A lone phenylalanine stands out among the alanines and charged side chains at this site on the target, a DUF4290 domain-containing protein from the Bacteroidota/Chlorobiota group. The binder is a 120-residue nanobody, numbered sequentially rather than by an antibody scheme. All structures and binding effects here are computed, not measured.

Target: MSYDRDILDRKVGRNAQLFAQAIARLDTARARFPYLRILVCLIEKAHPEWTRPEPRPRRVARLAEKMSGGALCPEEVAAVAQARDDERSPRSNGQKVKR

Starting binder: QVQLQESGGGLVQPGGSLRLSCAASGSDLDISGIGWYRQAPGKQREQVATIFFDIVKNYADSVKGRFTISRDNAKNTVYLQMNSLKPEDTAVYYCNAKQRIGIGKRSHSWGQGTQVTVSS

Co-folded model of the target and the binder:
Amino acid sequence: MSYDRDILDRKVGRNAQLFAQAIARLDTARARFPYLRILVCLIEKAHPEWTRPEPRPRRVARLAEKMSGGALCPEEVAAVAQARDDERSPRSNGQKVKR
Amino acid sequence: QVQLQESGGGLVQPGGSLRLSCAASGSDLDISGIGWYRQAPGKQREQVATIFFDIVKNYADSVKGRFTISRDNAKNTVYLQMNSLKPEDTAVYYCNAKQRIGIGKRSHSWGQGTQVTVSS
């Protein structure tokens, strides 16, 4: 389709868009999770200016959904992005992301 | 279709504890996450805690350190342990399941809610 060749975000690039679409084809949330972590990292590194006023996990989730043509669930992406923010905070309330 | 049943609400004094349960049932489940939301009278429903991928937990700032979300691995049951309860925690608590029913297709299921009242 012609829109598959459009770059929706020049900073993240087309390979990340193709990656987002590929993640969406995985059948279970558990299978998607490790690749969603990679995708979120790519988006965050491409957009270091995303801080305020809107929460960064929400911005990341919206872009990932858009890059995937609506195939990714924004709530899954936001959860991954929020967990990454919590891991960086020295004041996370003892909440843990278990493996 | 996922069906959710909440339980564990009640009346408790400030500083007390309650444990809410959310039992999920249904077929063909690709549940991404389960969460607890609450709505106080005259206020908008707000997210309290979520668990995604069975392991990724997120909390509202107002409950961090006091509430713990967990999942029973053997059953589709999610718990919200609420400690150090405050009058401000008074609300109807709702469970929500976020399910993927196809590529690009999502479903959200809500329970009926359970009342939590924190009063001296």

That phenylalanine is the target's F33, which forms a nonpolar helical patch with A29, L36, A79 and V80. The binder's CDR2 covers the patch, CDR1 meets the target's R32 and E76, and CDR3 reaches the loops around R25 and A71. Each round mutates the baseline, meaning the best design so far.

Round 1 pairs S32N in CDR1 with F53H in CDR2. The binder's S32 hydrogen-bonds to the target's E76, while F53 rests against A29, F33, L36, E76 and V80. Introducing both mutations sharply lowers the predicted affinity. The model cannot place this binder with confidence. A polar ring in a nonpolar patch and a longer side chain beside E76 are both plausible causes, and the round cannot separate them.

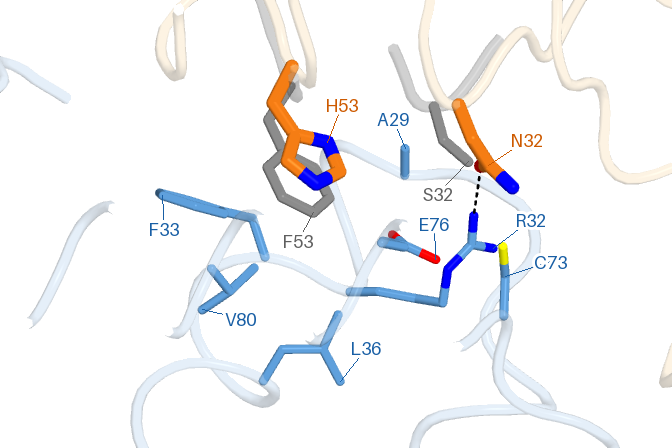
F53H and S32N near the target's F33, L36 and E76, with old side chains in gray, new ones in orange and target residues in blue. Only one of the repeated predictions is pictured each time, with dashes for its possible hydrogen bonds; some don't hold up in repeat predictions, and the text doesn't count them.

Round 2 makes K98N and I103Q in CDR3, where K98 lies against the target's E75 and I103 against R25 and A71. The variant is a weaker predicted binder than the baseline. Both amides only graze the target. The binder's H108 loses its hydrogen bond to E75, and R106 switches its salt bridge from E65 to E75. Lost packing may be the cost, at either position or both.

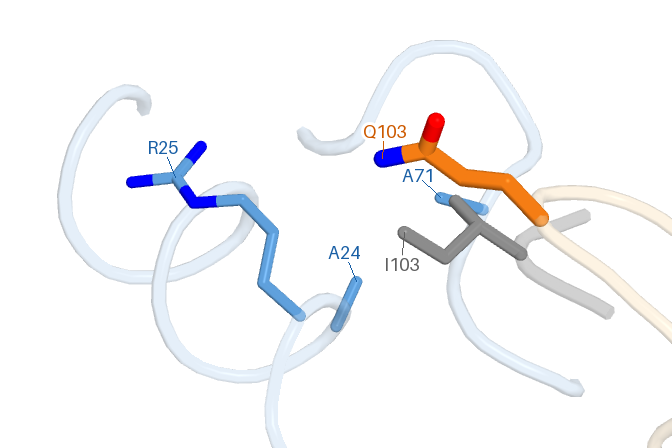
I103Q with the target's A24, R25 and A71.

Round 3 tries F53Y, adding a hydroxyl to the ring that sits among the target's A29, F33, L36, E76 and V80. Computed affinity falls steeply. The tyrosine leaves the patch for the target's R30, while the binder's S32 loses its hydrogen bond to E76, and F52 and H108 lose hold of E75. The pocket probably has neither room nor a partner for the hydroxyl.

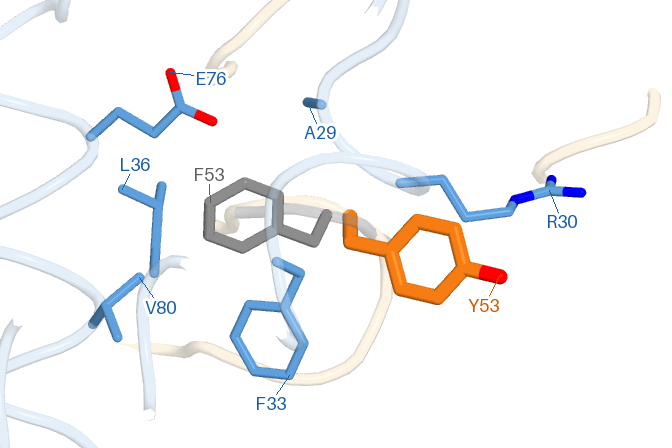
F53Y with the target's A29, R30, F33 and L36.

Round 4 makes D30S in CDR1. The aspartate packs against the target's T28, hydrogen-bonds to the backbone of A29 and forms a salt bridge with R32. Set against the baseline, the variant's predicted binding is far inferior. No reliable bound arrangement emerges. Serine is shorter and uncharged, so the carboxylate likely anchors this loop.

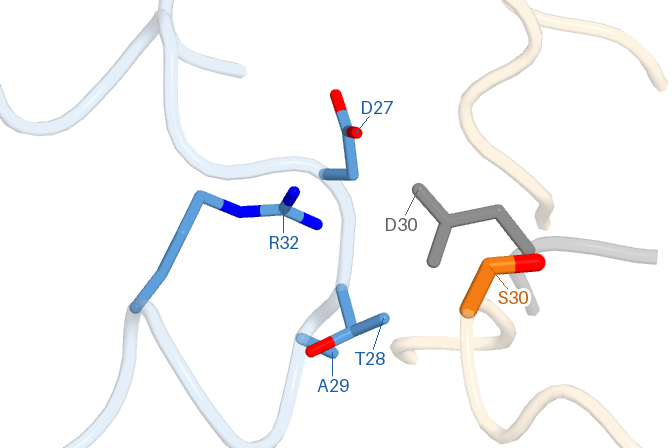
D30S with the target's T28, A29 and R32.

Round 5 tests V56I in CDR2, where the valine touches the target's F33 and A79. Introducing it raises the predicted affinity. Isoleucine keeps those contacts and reaches V80 and A83, so its extra carbon appears to fill spare nonpolar space. V56I joins the baseline.

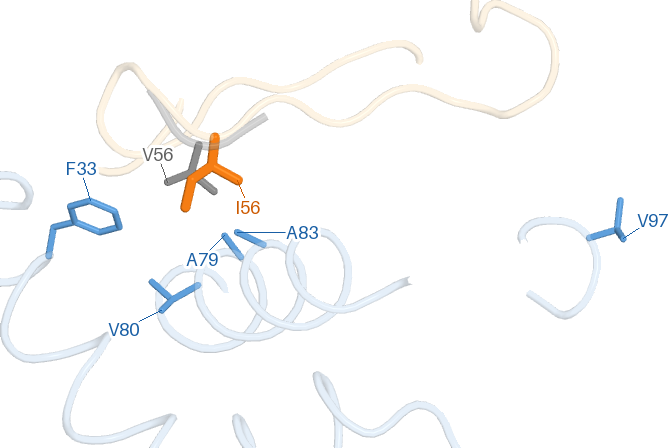
V56I with the target's F33, A79, V80 and A83.

Round 6 combines F52Y in CDR2 with K98L in CDR3. The binder's F52 lies against the target's E75 and A79, and its K98 against E75. The variant is expected to bind more strongly than the baseline. Y52 stays on A79, while L98 packs against both C73 and E75. The lysine had no salt bridge to give up, and leucine may suit the cysteine better, but neither mutation can take the credit alone. Both are carried forward.

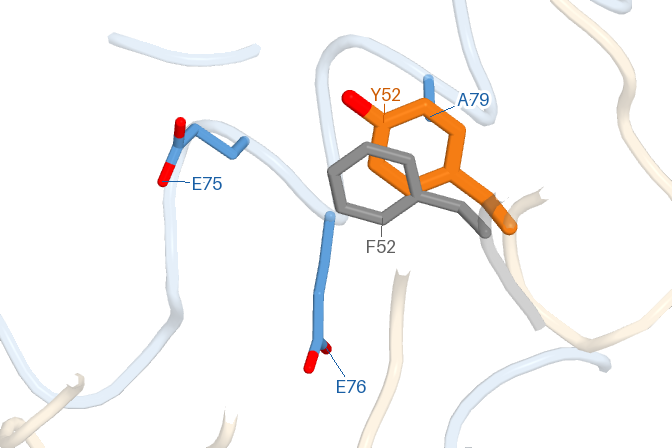
F52Y with the target's E75, E76 and A79.

Round 7 brings S32H together with G104A in CDR3. The serine hydrogen-bonds to the target's E76, and the glycine makes a backbone-to-backbone hydrogen bond with A71. The pair greatly decreases the modelled affinity, leaving the binder's placement uncertain. Histidine may crowd E76, or alanine may disfavor a backbone shape that glycine allows.

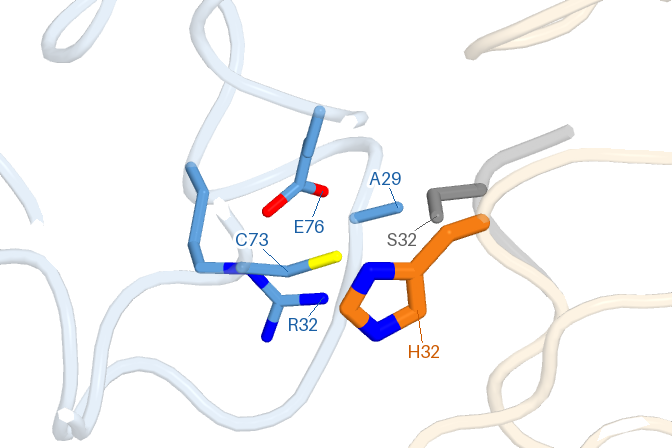
S32H with the target's A29, R32, C73 and E76.

Round 8 trims CDR2 with I55V, at a residue that leans on the target's F33. Predicted binding is essentially indistinguishable from the baseline's. Valine still reaches F33, suggesting that the extra carbon matters little here. Elsewhere, the binder's Y52 gains packing and a hydrogen bond with the target's E75, to no net benefit. The baseline keeps I55.

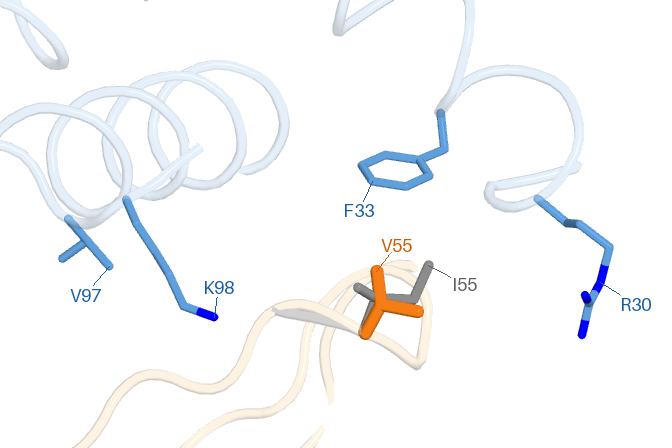
I55V with the target's F33, V97 and K98.

Round 9 makes R106I in CDR3. In the baseline, this arginine lies along the target's C73 and P74 and forms a salt bridge with E75. Introducing isoleucine keeps the predicted affinity about level. It touches only C73, and the binder's Y52 again picks up E75. The salt bridge seems dispensable, or else the tyrosine compensates for it. R106I is not adopted.

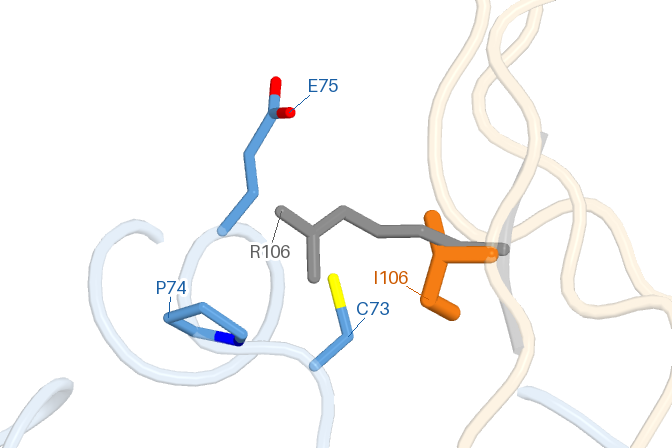
R106I with the target's C73, P74 and E75.

Round 10 enlarges neighboring CDR2 residues with F53W and I56F. F53 occupies the pocket by the target's F33 and L36, and I56 now touches F33, V80, A83 and V97. The variant is a much weaker predicted binder than the baseline. W53 keeps the pocket contacts and adds a hydrogen bond to the backbone of A29, but F56 shifts to A79 and Q82. The binder's D30 also ends up near the like-charged E76 of the target. The combined bulk probably disturbs the fit.

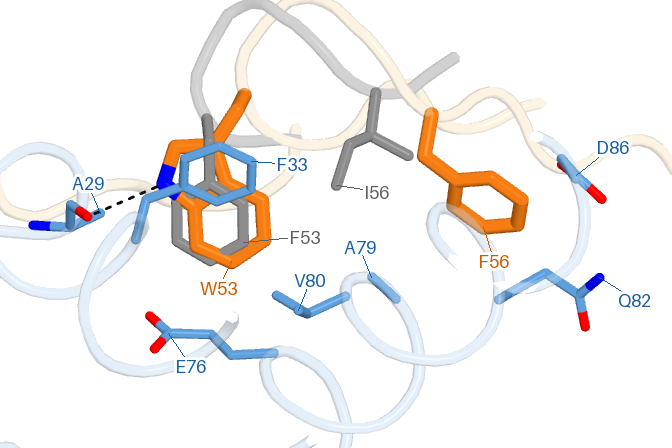
F53W and I56F with the target's A29, F33, A79, V80 and Q82.

Round 11 tries D30H with Y52H. The binder's D30 engages the target's T28, A29 and R32, and Y52 rests on A79. These mutations cut the computed affinity heavily. H52 stays on A79, but H30 gives up the aspartate's contacts and merely brushes D27. Given round 4, losing the carboxylate could be enough to explain this, though H52 may contribute.

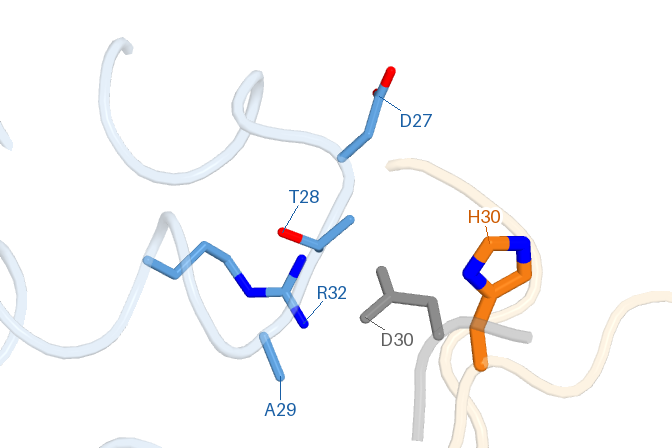
D30H with the target's D27, T28, A29 and R32.

Round 12 changes CDR1 with D30Y and S32N, replacing the residues that bond to the target's R32 and E76, respectively. Against the baseline, predicted binding is far inferior, and the model finds no dependable way to dock the variant. The result fits a need for aspartate at binder position 30, but leaves the asparagine's share unknown.

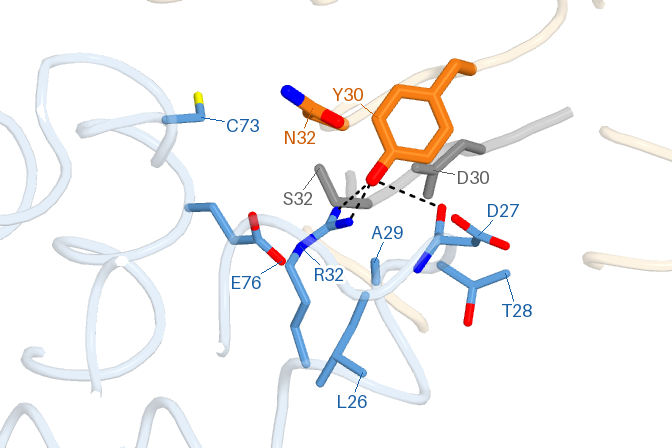
D30Y and S32N with the target's T28, A29, R32 and E76.

Round 13 makes Y59R at the end of CDR2, where the tyrosine packs against the target's Q95. Introducing arginine lowers the predicted affinity. It makes no lasting contact with the target. A flat ring probably offers this loop a better resting surface than a flexible, charged chain does, so Y59 stays.

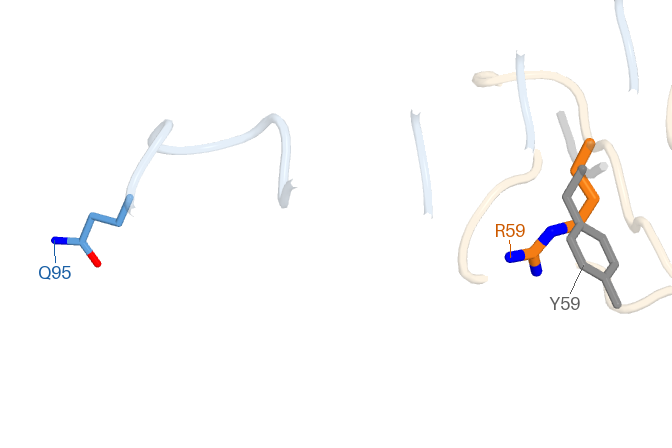
Y59R with the target's Q95.

Round 14 tests R106S, again replacing the arginine that touches the target's C73 and P74 and pairs with E75. The variant is predicted to be a stronger binder than the baseline. Serine touches only C73, and the binder's Y52 packs against E75 and hydrogen-bonds to it. That bond also appeared in rounds 8 and 9 without a gain, so the contacts do not fully explain the result. A small side chain may simply sit more easily here than arginine or isoleucine. R106S enters the baseline.

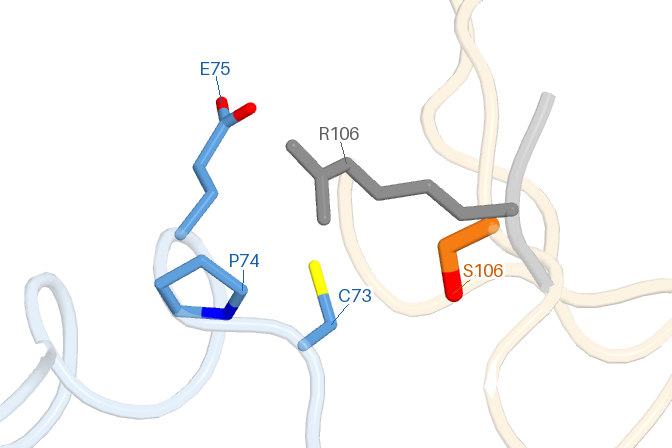
R106S with the target's C73, P74 and E75.

Round 15 makes Y52L, at a tyrosine that now hydrogen-bonds to the target's E75 and packs against E75 and A79. The mutation greatly decreases the expected affinity. Leucine only skims A79. The binder's F53, I56 and L98 lose touch with the target's L36, A83 and C73, respectively, although R100 gains C73. A six-membered ring here seems to help seat the surrounding interface.

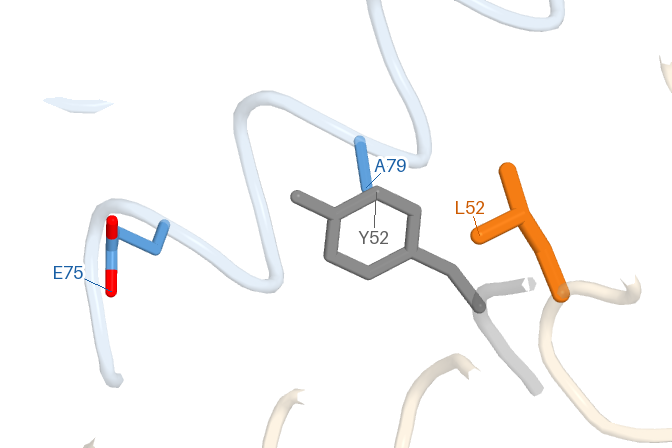
Y52L with the target's E75 and A79.

Round 16 tries F53W alone, replacing the ring held by the target's A29, F33, L36, E76 and V80. Set against the baseline, its predicted binding is inferior. Tryptophan keeps all these contacts and adds a hydrogen bond to the backbone of A29, so the contacts alone do not account for the loss. The larger ring may strain a pocket sized for phenylalanine. The steeper drop in round 10 suggests that I56F carried its own cost, though the baseline differed then.

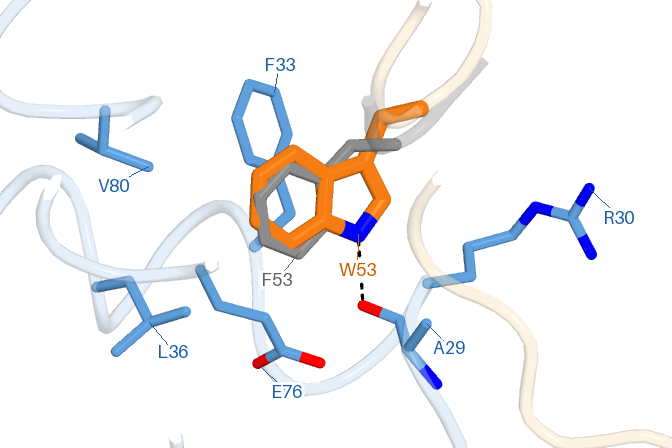
F53W with the target's A29, F33, L36 and V80.

Round 17 makes S106A, removing the hydroxyl from a serine that touches the target's C73. Introducing it leaves the predicted affinity about the same. Alanine touches C73 too, which suggests that small size matters more here than the hydroxyl. The baseline retains S106.

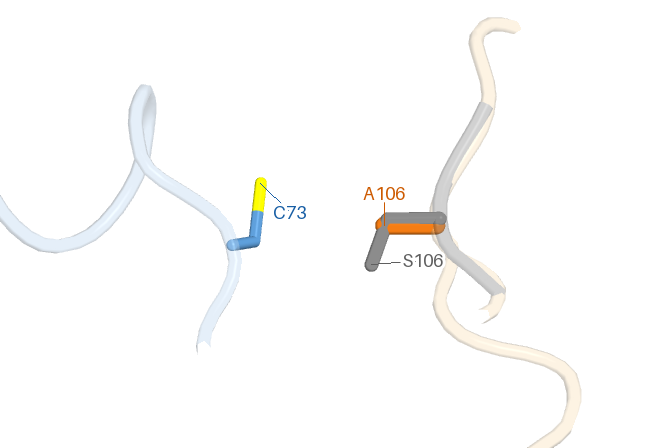
S106A with the target's C73.

The best design overall is the one from round 14, carrying F52Y, V56I, K98L and R106S. It is predicted to bind far better than the starting nanobody, and its interface is modelled with confidence.

Final binder: QVQLQESGGGLVQPGGSLRLSCAASGSDLDISGIGWYRQAPGKQREQVATIYFDIIKNYADSVKGRFTISRDNAKNTVYLQMNSLKPEDTAVYYCNALQRIGIGKSSHSWGQGTQVTVSS

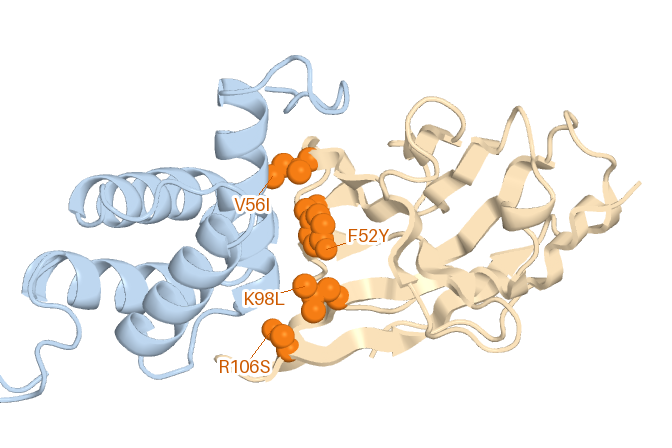
The final complex, with the target in pale blue, the binder in pale orange and side chains that differ from the start as orange spheres.

The predictions favor a closely fitted nonpolar core around the target's F33. Binder position 53 does best with phenylalanine, as both tyrosine and tryptophan cost predicted affinity. Position 56 prefers isoleucine to valine, and probably to phenylalanine, while position 55 accepts isoleucine or valine. Position 52 favors an aromatic ring against the target's E75 and A79, with leucine a poor substitute, and position 59 favors tyrosine over arginine beside Q95.

At the polar rim, the predictions favor keeping the binder's D30 against the target's R32, since every variant without it fares far worse. The binder's S32, G104 and I103 are also worth retaining, though they were changed only alongside other residues. Near the target's C73, the favored arrangement is serine or alanine at binder position 106 and leucine at 98, the latter supported only together with Y52. The things to avoid are added polarity or oversized rings in the core, loss of the CDR1 carboxylate, and the assumption that an extra hydrogen bond or salt bridge must improve predicted binding.